Researcher: The target is the CRISPR system Cms protein Csm2 from Chlorobiaceae, possibly one domain of it: MSSVHAIKQKTSKYNANLYDELEIDDAIEYAETIAKHMRKVKNHQLRRFFSAIKNIQKKIVDLKDEDQLPPENYAELQMLRPQLANTVGRLRGHEKFVMQDLLDILQPVFKTVKKNNDFVLFVNFFESIVAYHKVYAND

The starting nanobody, numbered sequentially along its chain, is: QVQLQESGGGLVQAGGSLRLSCAASGNPYLLFRMGWYRQAPGKEREFVAAILRPGIAYYADSVKGRFTISRDNAKNTVYLQMNSLKPEDTAVYYCASGGGQYWGQGTQVTVSS

Structure prediction before any mutation:
């Protein structure tokens, strides 16, 4: 199982399409590692971002795998980056550092989400983080 | 890019059990989240249960404790075990995948009192 440090190193090298950079089974493994690391962060912090991602998904349900995201939906997705940074800025202590780790992992990932197949994988990845977080964060 | 085929529906007495199956094929990324919705006559389709590829499951409040969703990733098959069935569970049950992009043709479940 990869550490958060190893995951950061891996995603920092991403520069193509997410579909070509990240295998689904690795995405699941990374999601579990991230979620364990974040177990003391409130689940609603993650669900807010996932809800925004799902709203984008509803707007592009008709795209084929190789279709580019429409510019407006790509821009909508990129706006999650400053929103996540703002969340980090409002947090204190351990939660701030852990949420910063999530931002650091995802920052290069957001830029690789160009086509519909990239977006589907990104949704799977983020949903896995939220789902594992619910498993590990109860208490 | 996804094919979904439900089976296992039928008529059952209240209090009984039924097991639905959904055989899936196609793009595995679109099969990551799989689930069941149901639609009773004159009502909107409603969420029943979903399961992610790693096995994490979600349930509507109305079925928690009575229904269990599971999946066999090697066979790309999802199951819905329905116990303690009630007449209000009567509906056409649809297998679905992705964010709701793909649907099977449905299987009728009828619970008689």

Modeller: All the structures and binding outcomes here come from computed predictions, not measurements.

Researcher: Round 1 changes the binder's proline 28 to lysine, in CDR1. The proline has no lasting contact with the target. What happens?

Modeller: Predicted affinity increases, and this becomes the reference. Lys28 forms salt bridges with the target's Glu23 and Asp25 and rests against its Ile24. Nearby, the binder's Leu30 leaves target Val120, and its Phe32 trades target Ile24 for Glu127. A long, positive side chain probably suits this acidic patch.

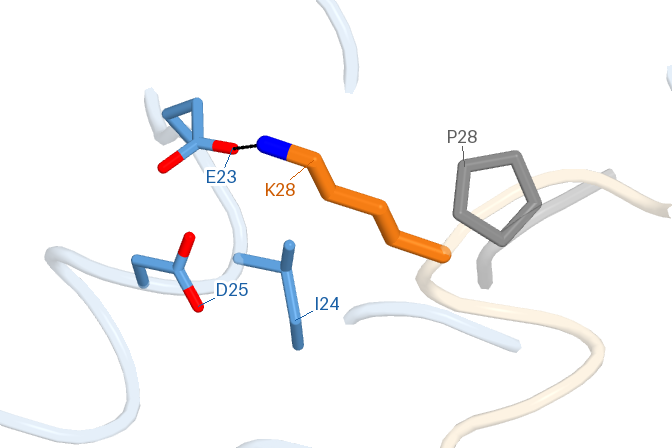
Proline 28 to lysine beside Glu23, Ile24 and Asp25, with the old side chain gray, the new one orange and target residues blue. Throughout, dashed lines are the polar contacts of just the one model drawn; some don't hold up in repeat predictions, and the text doesn't count them.

Researcher: Round 2 is tyrosine 29 to proline, next door. The tyrosine lies against the target's Tyr19, and its backbone hydrogen-bonds to target Asn124.

Modeller: The variant is predicted to bind more tightly, so Pro29 joins Lys28 in the reference. It only grazes the target's Tyr19, Val120 and Asn124, so the contacts don't explain the gain. Proline restricts the backbone and may hold CDR1 in a useful shape.

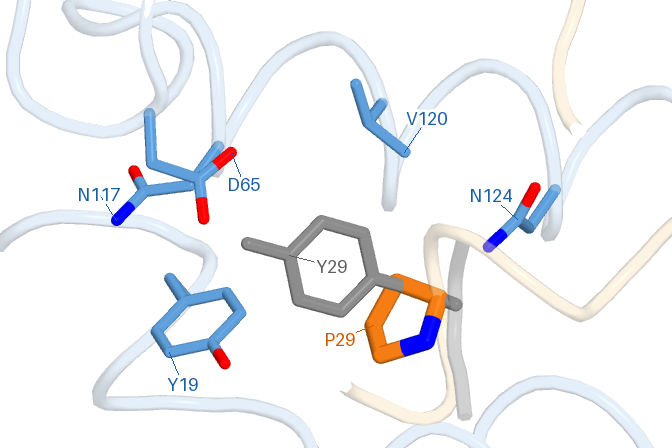
Tyrosine 29 to proline, with target Tyr19, Val120 and Asn124.

Researcher: Round 3 moves to CDR2, with arginine 53 to tyrosine. The arginine makes a salt bridge with the target's Asp25 and leans on its Ile28.

Modeller: Predicted affinity decreases sharply, and Arg53 stays. No reliable bound arrangement emerges, so there are no new contacts to read. A neutral ring cannot make that salt bridge, which is a plausible cause.

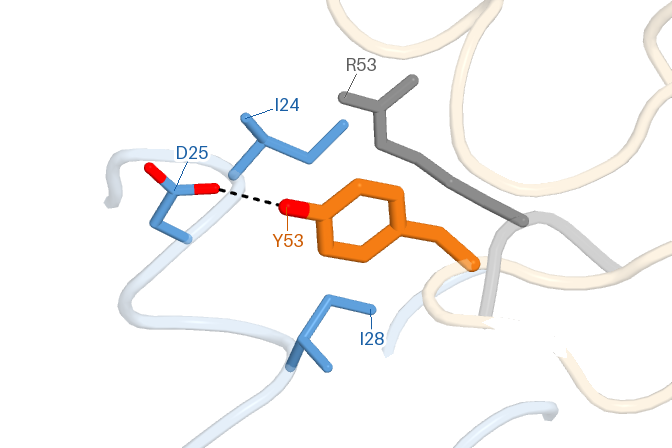
Arginine 53 to tyrosine, with target Ile24, Asp25 and Ile28.

Researcher: What about glutamine 101 to serine in round 4? This CDR3 residue hydrogen-bonds to the backbone of Val61, in a target loop.

Modeller: It underperforms in silico, and the reference keeps Gln101. Serine only brushes the target's Val61. It can form hydrogen bonds too, but is probably too short to reach that backbone.

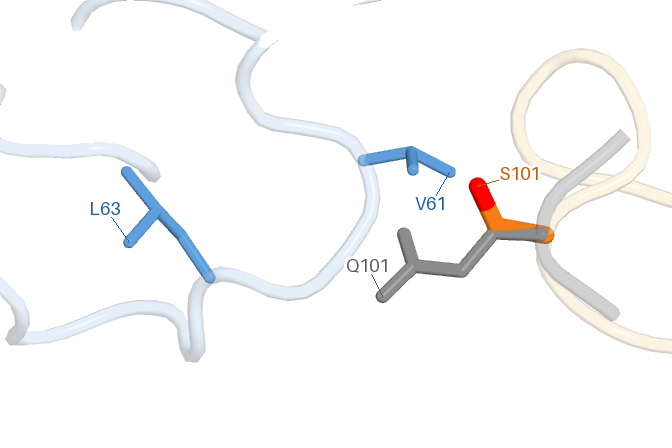
Glutamine 101 to serine, with target Val61 and Leu63.

Researcher: Round 5 is phenylalanine 32 to asparagine, in CDR1. The ring sits against the target's Ile28, Asn124 and Glu127.

Modeller: This design is predicted to bind far more weakly and is dropped. Its placement on the target is uncertain. The ring spans helical residues from distant parts of the target sequence, and a small polar amide likely cannot fill that space.

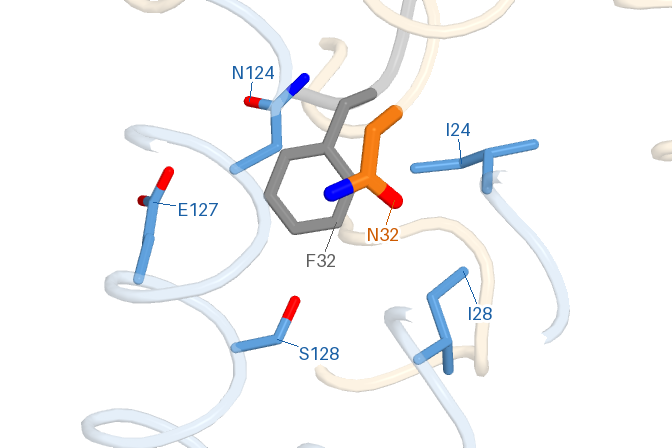
Phenylalanine 32 to asparagine, with target Ile28, Asn124 and Glu127.

Researcher: In round 6 we have leucine 52 to valine, in CDR2, where the leucine touches the target's Glu127.

Modeller: There is a large decrease in predicted affinity, so Leu52 remains. The variant has no dependable docked position. Valine is also hydrophobic, but it branches right beside the backbone, and that shape may fit poorly here.

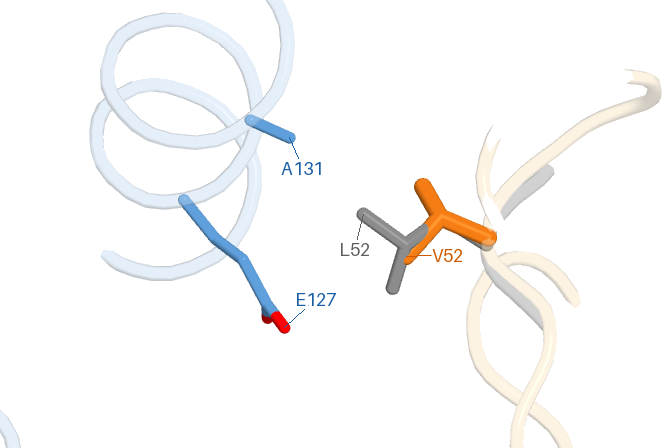
Leucine 52 to valine, laid onto the earlier design's pose, with target Glu127 and Ala131.

Researcher: Round 7 takes glycine 99 to histidine, in CDR3. The glycine makes no consistent contact with the target.

Modeller: It outperforms the reference in silico and replaces it. His99 lies against the target's Lys54 and hydrogen-bonds to its Glu127, while the binder's Gln101 loses its hydrogen bond to the target's Val61 backbone. A ring offering both surface and polar nitrogens, where there was no side chain, seems to outweigh that loss.

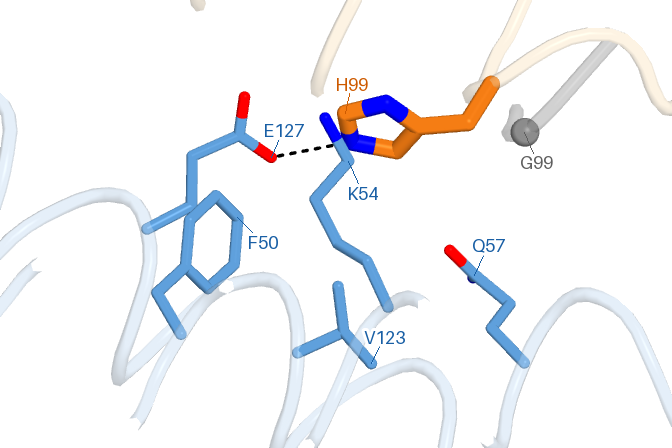
Glycine 99 to histidine, with target Phe50, Lys54, Gln57 and Glu127.

Researcher: Round 8 tries leucine 52 to isoleucine. The leucine still rests against the target's Glu127.

Modeller: The design underperforms by a wide margin in silico, and Leu52 is kept. Again the complex cannot be modelled with confidence. Isoleucine matches leucine in size but shares valine's early branch, which suggests that shape matters here beyond hydrophobicity.

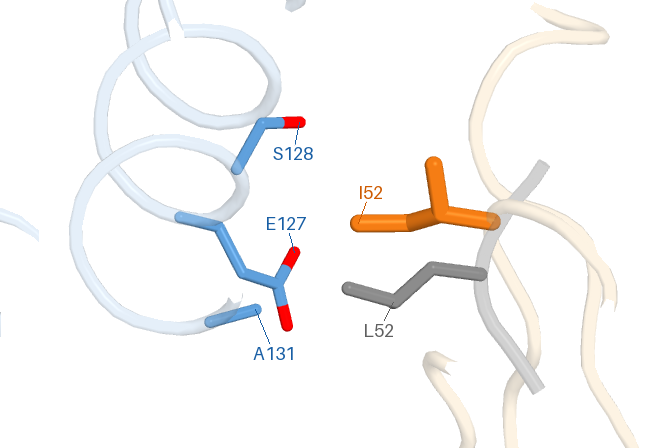
Leucine 52 to isoleucine, with target Glu127, Ser128 and Ala131.

Researcher: Round 9 is phenylalanine 32 to tyrosine, adding a hydroxyl to the ring that meets the target's Ile28, Asn124 and Glu127.

Modeller: Predicted affinity is essentially unchanged, so the reference retains Phe32. Tyrosine keeps those contacts, reaches target Ile24, and hydrogen-bonds to both the side chain and backbone of target Ser128. The binder's Pro29 and Arg53 also pick up Ile24. The ring appears to be what counts, and the new hydrogen bonds may only repay the cost of taking the hydroxyl out of water.

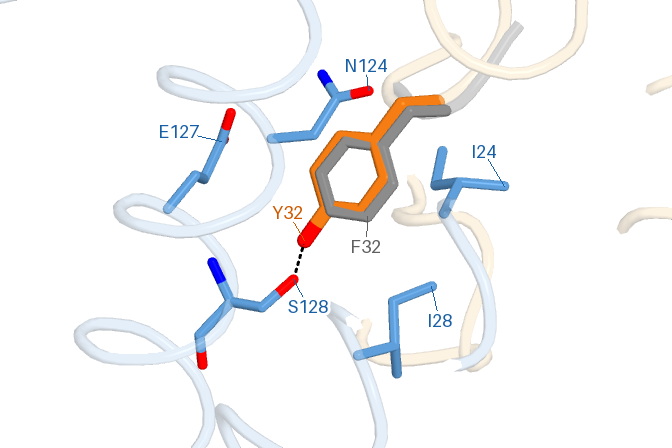
Phenylalanine 32 to tyrosine, with target Ile24, Ile28, Asn124, Glu127 and Ser128.

Researcher: For round 10, the edit is proline 54 to glutamate. This CDR2 proline nestles against the target's Ile28 and Tyr132.

Modeller: Much weaker binding is predicted, and the edit is discarded. No trustworthy binding mode is found. Glutamate would bring a charge to a largely nonpolar patch and loosen the backbone, and either could be responsible.

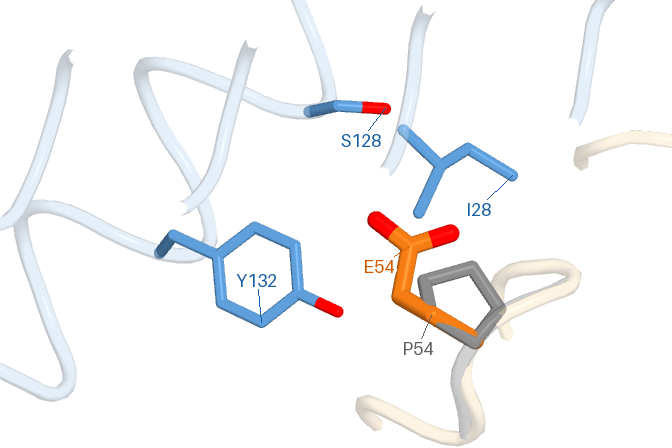
Proline 54 to glutamate, laid onto the earlier design's pose, with target Ile28, Ser128 and Tyr132.

Researcher: Round 11 changes arginine 33 to valine, in CDR1. The arginine forms a salt bridge with the target's Glu127.

Modeller: Predicted affinity decreases steeply, so Arg33 stays. Valine makes no stable contact with the target, although the binder's Pro29 gains one with target Ile24. Losing the charge partner of Glu127 is the likely reason, especially with other binder residues crowding that acid.

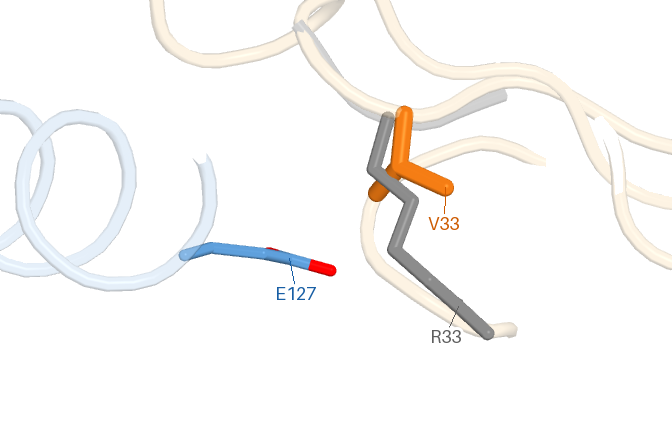
Arginine 33 to valine, with target Glu127.

Researcher: Round 12 is arginine 53 to serine. The starting point is again the salt bridge to target Asp25 and the contact with target Ile28.

Modeller: In silico it greatly underperforms, leaving the reference as it is. Serine touches the target's Ile28 and Tyr132 and hydrogen-bonds to the latter, but the salt bridge is gone. The binder's Phe32 shifts from target Glu127 to Ala27, and its Pro54 loses target Tyr132. The new hydrogen bond apparently cannot make up for the missing ion pair and the disturbed neighbours.

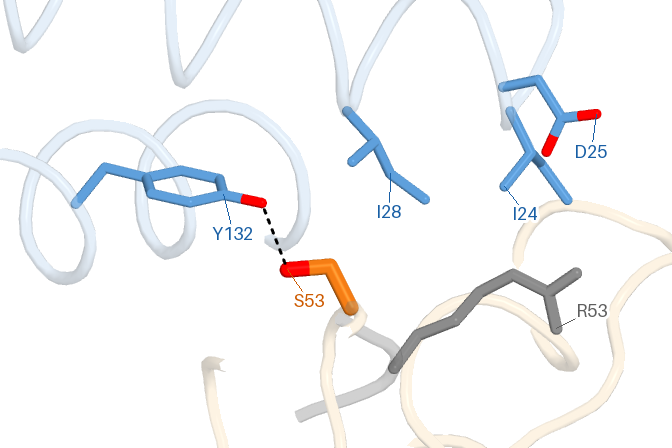
Arginine 53 to serine, with target Asp25, Ile28 and Tyr132.

Researcher: And isoleucine 56 to valine, in round 13? This CDR2 side chain covers Ala131 and Tyr132 on a target helix.

Modeller: It is predicted to bind more weakly, so Ile56 is retained. Valine keeps the target's Ala131 but loses Tyr132, while the binder's Pro29 gains target Ile24. Isoleucine's extra carbon probably supplies the reach to the aromatic ring.

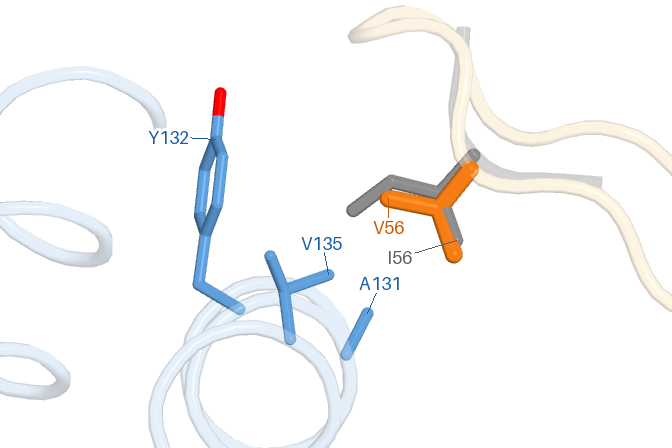
Isoleucine 56 to valine, with target Ala131, Tyr132 and Val135.

Researcher: Round 14 is asparagine 27 to lysine, in CDR1. The asparagine hydrogen-bonds to Asp65, in a target loop.

Modeller: A large decrease in predicted affinity follows, and Asn27 stays. Lysine does not pair with the target's Asp65 and merely skims its Tyr19. The binder's Lys28 also loses its salt bridge to target Glu23. The short amide likely fits a spacing that lysine overshoots, so a nearby acid is no guarantee that a positive charge will help.

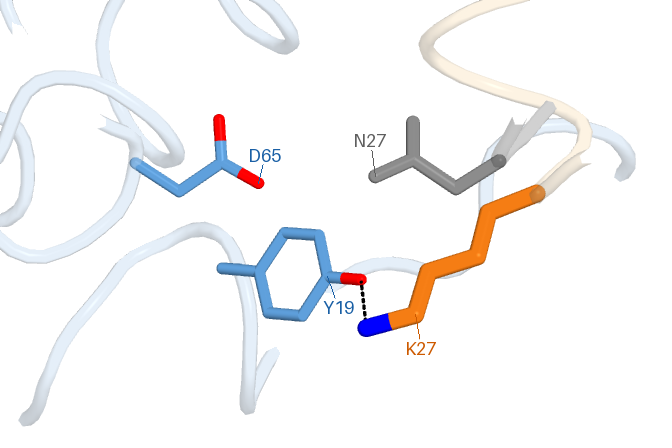
Asparagine 27 to lysine, with target Tyr19 and Asp65.

Researcher: Round 15 changes arginine 53 to lysine, at the position that engages the target's Asp25 and Ile28.

Modeller: The variant is predicted to bind far more weakly and is set aside. Lysine still touches target Ile28 but makes no salt bridge with Asp25. The binder's Lys28 loses target Glu23 and Ile24, and its Phe32 loses target Glu127. Together with tyrosine and serine, this suggests that the site needs arginine's reach and broad guanidinium group, with charge alone being insufficient.

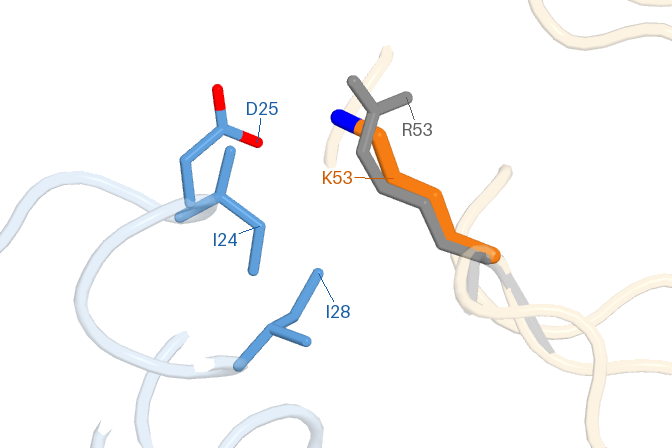
Arginine 53 to lysine, with target Ile24, Asp25 and Ile28.

Researcher: Which design comes out best overall?

Modeller: The reference from round 7, carrying proline 28 to lysine, tyrosine 29 to proline and glycine 99 to histidine. It far outperforms the start in silico, and its interface is modelled with confidence. Its sequence is: QVQLQESGGGLVQAGGSLRLSCAASGNKPLLFRMGWYRQAPGKEREFVAAILRPGIAYYADSVKGRFTISRDNAKNTVYLQMNSLKPEDTAVYYCASGHGQYWGQGTQVTVSS

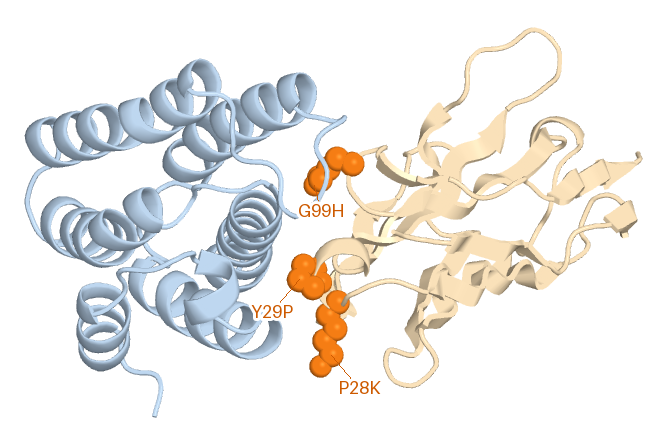
The final complex, with the target pale blue, the binder pale orange and the side chains that differ from the start as orange spheres.

Researcher: What does this target want from a binder?

Modeller: The predictions favor well-placed partners for its acidic residues. On the binder, that means Arg53 for Asp25, Arg33 and His99 for Glu127, Lys28 for Glu23, and the short amide of Asn27 for Asp65.

They also favor closely fitted nonpolar side chains along its helices: phenylalanine or tyrosine at binder position 32 against Ile28 and Asn124, Leu52 against Glu127, Pro54 against Ile28 and Tyr132, and Ile56 across Ala131 and Tyr132. Elsewhere on the binder, proline is preferred to tyrosine at 29, perhaps for loop shape, and glutamine to serine at 101, beside target Val61.

The binder edits to avoid, by these predictions, are removing either arginine, putting lysine at 27 or 53, branching close to the backbone at 52, shortening 56, and placing a small polar residue at 32 or an acid at 54.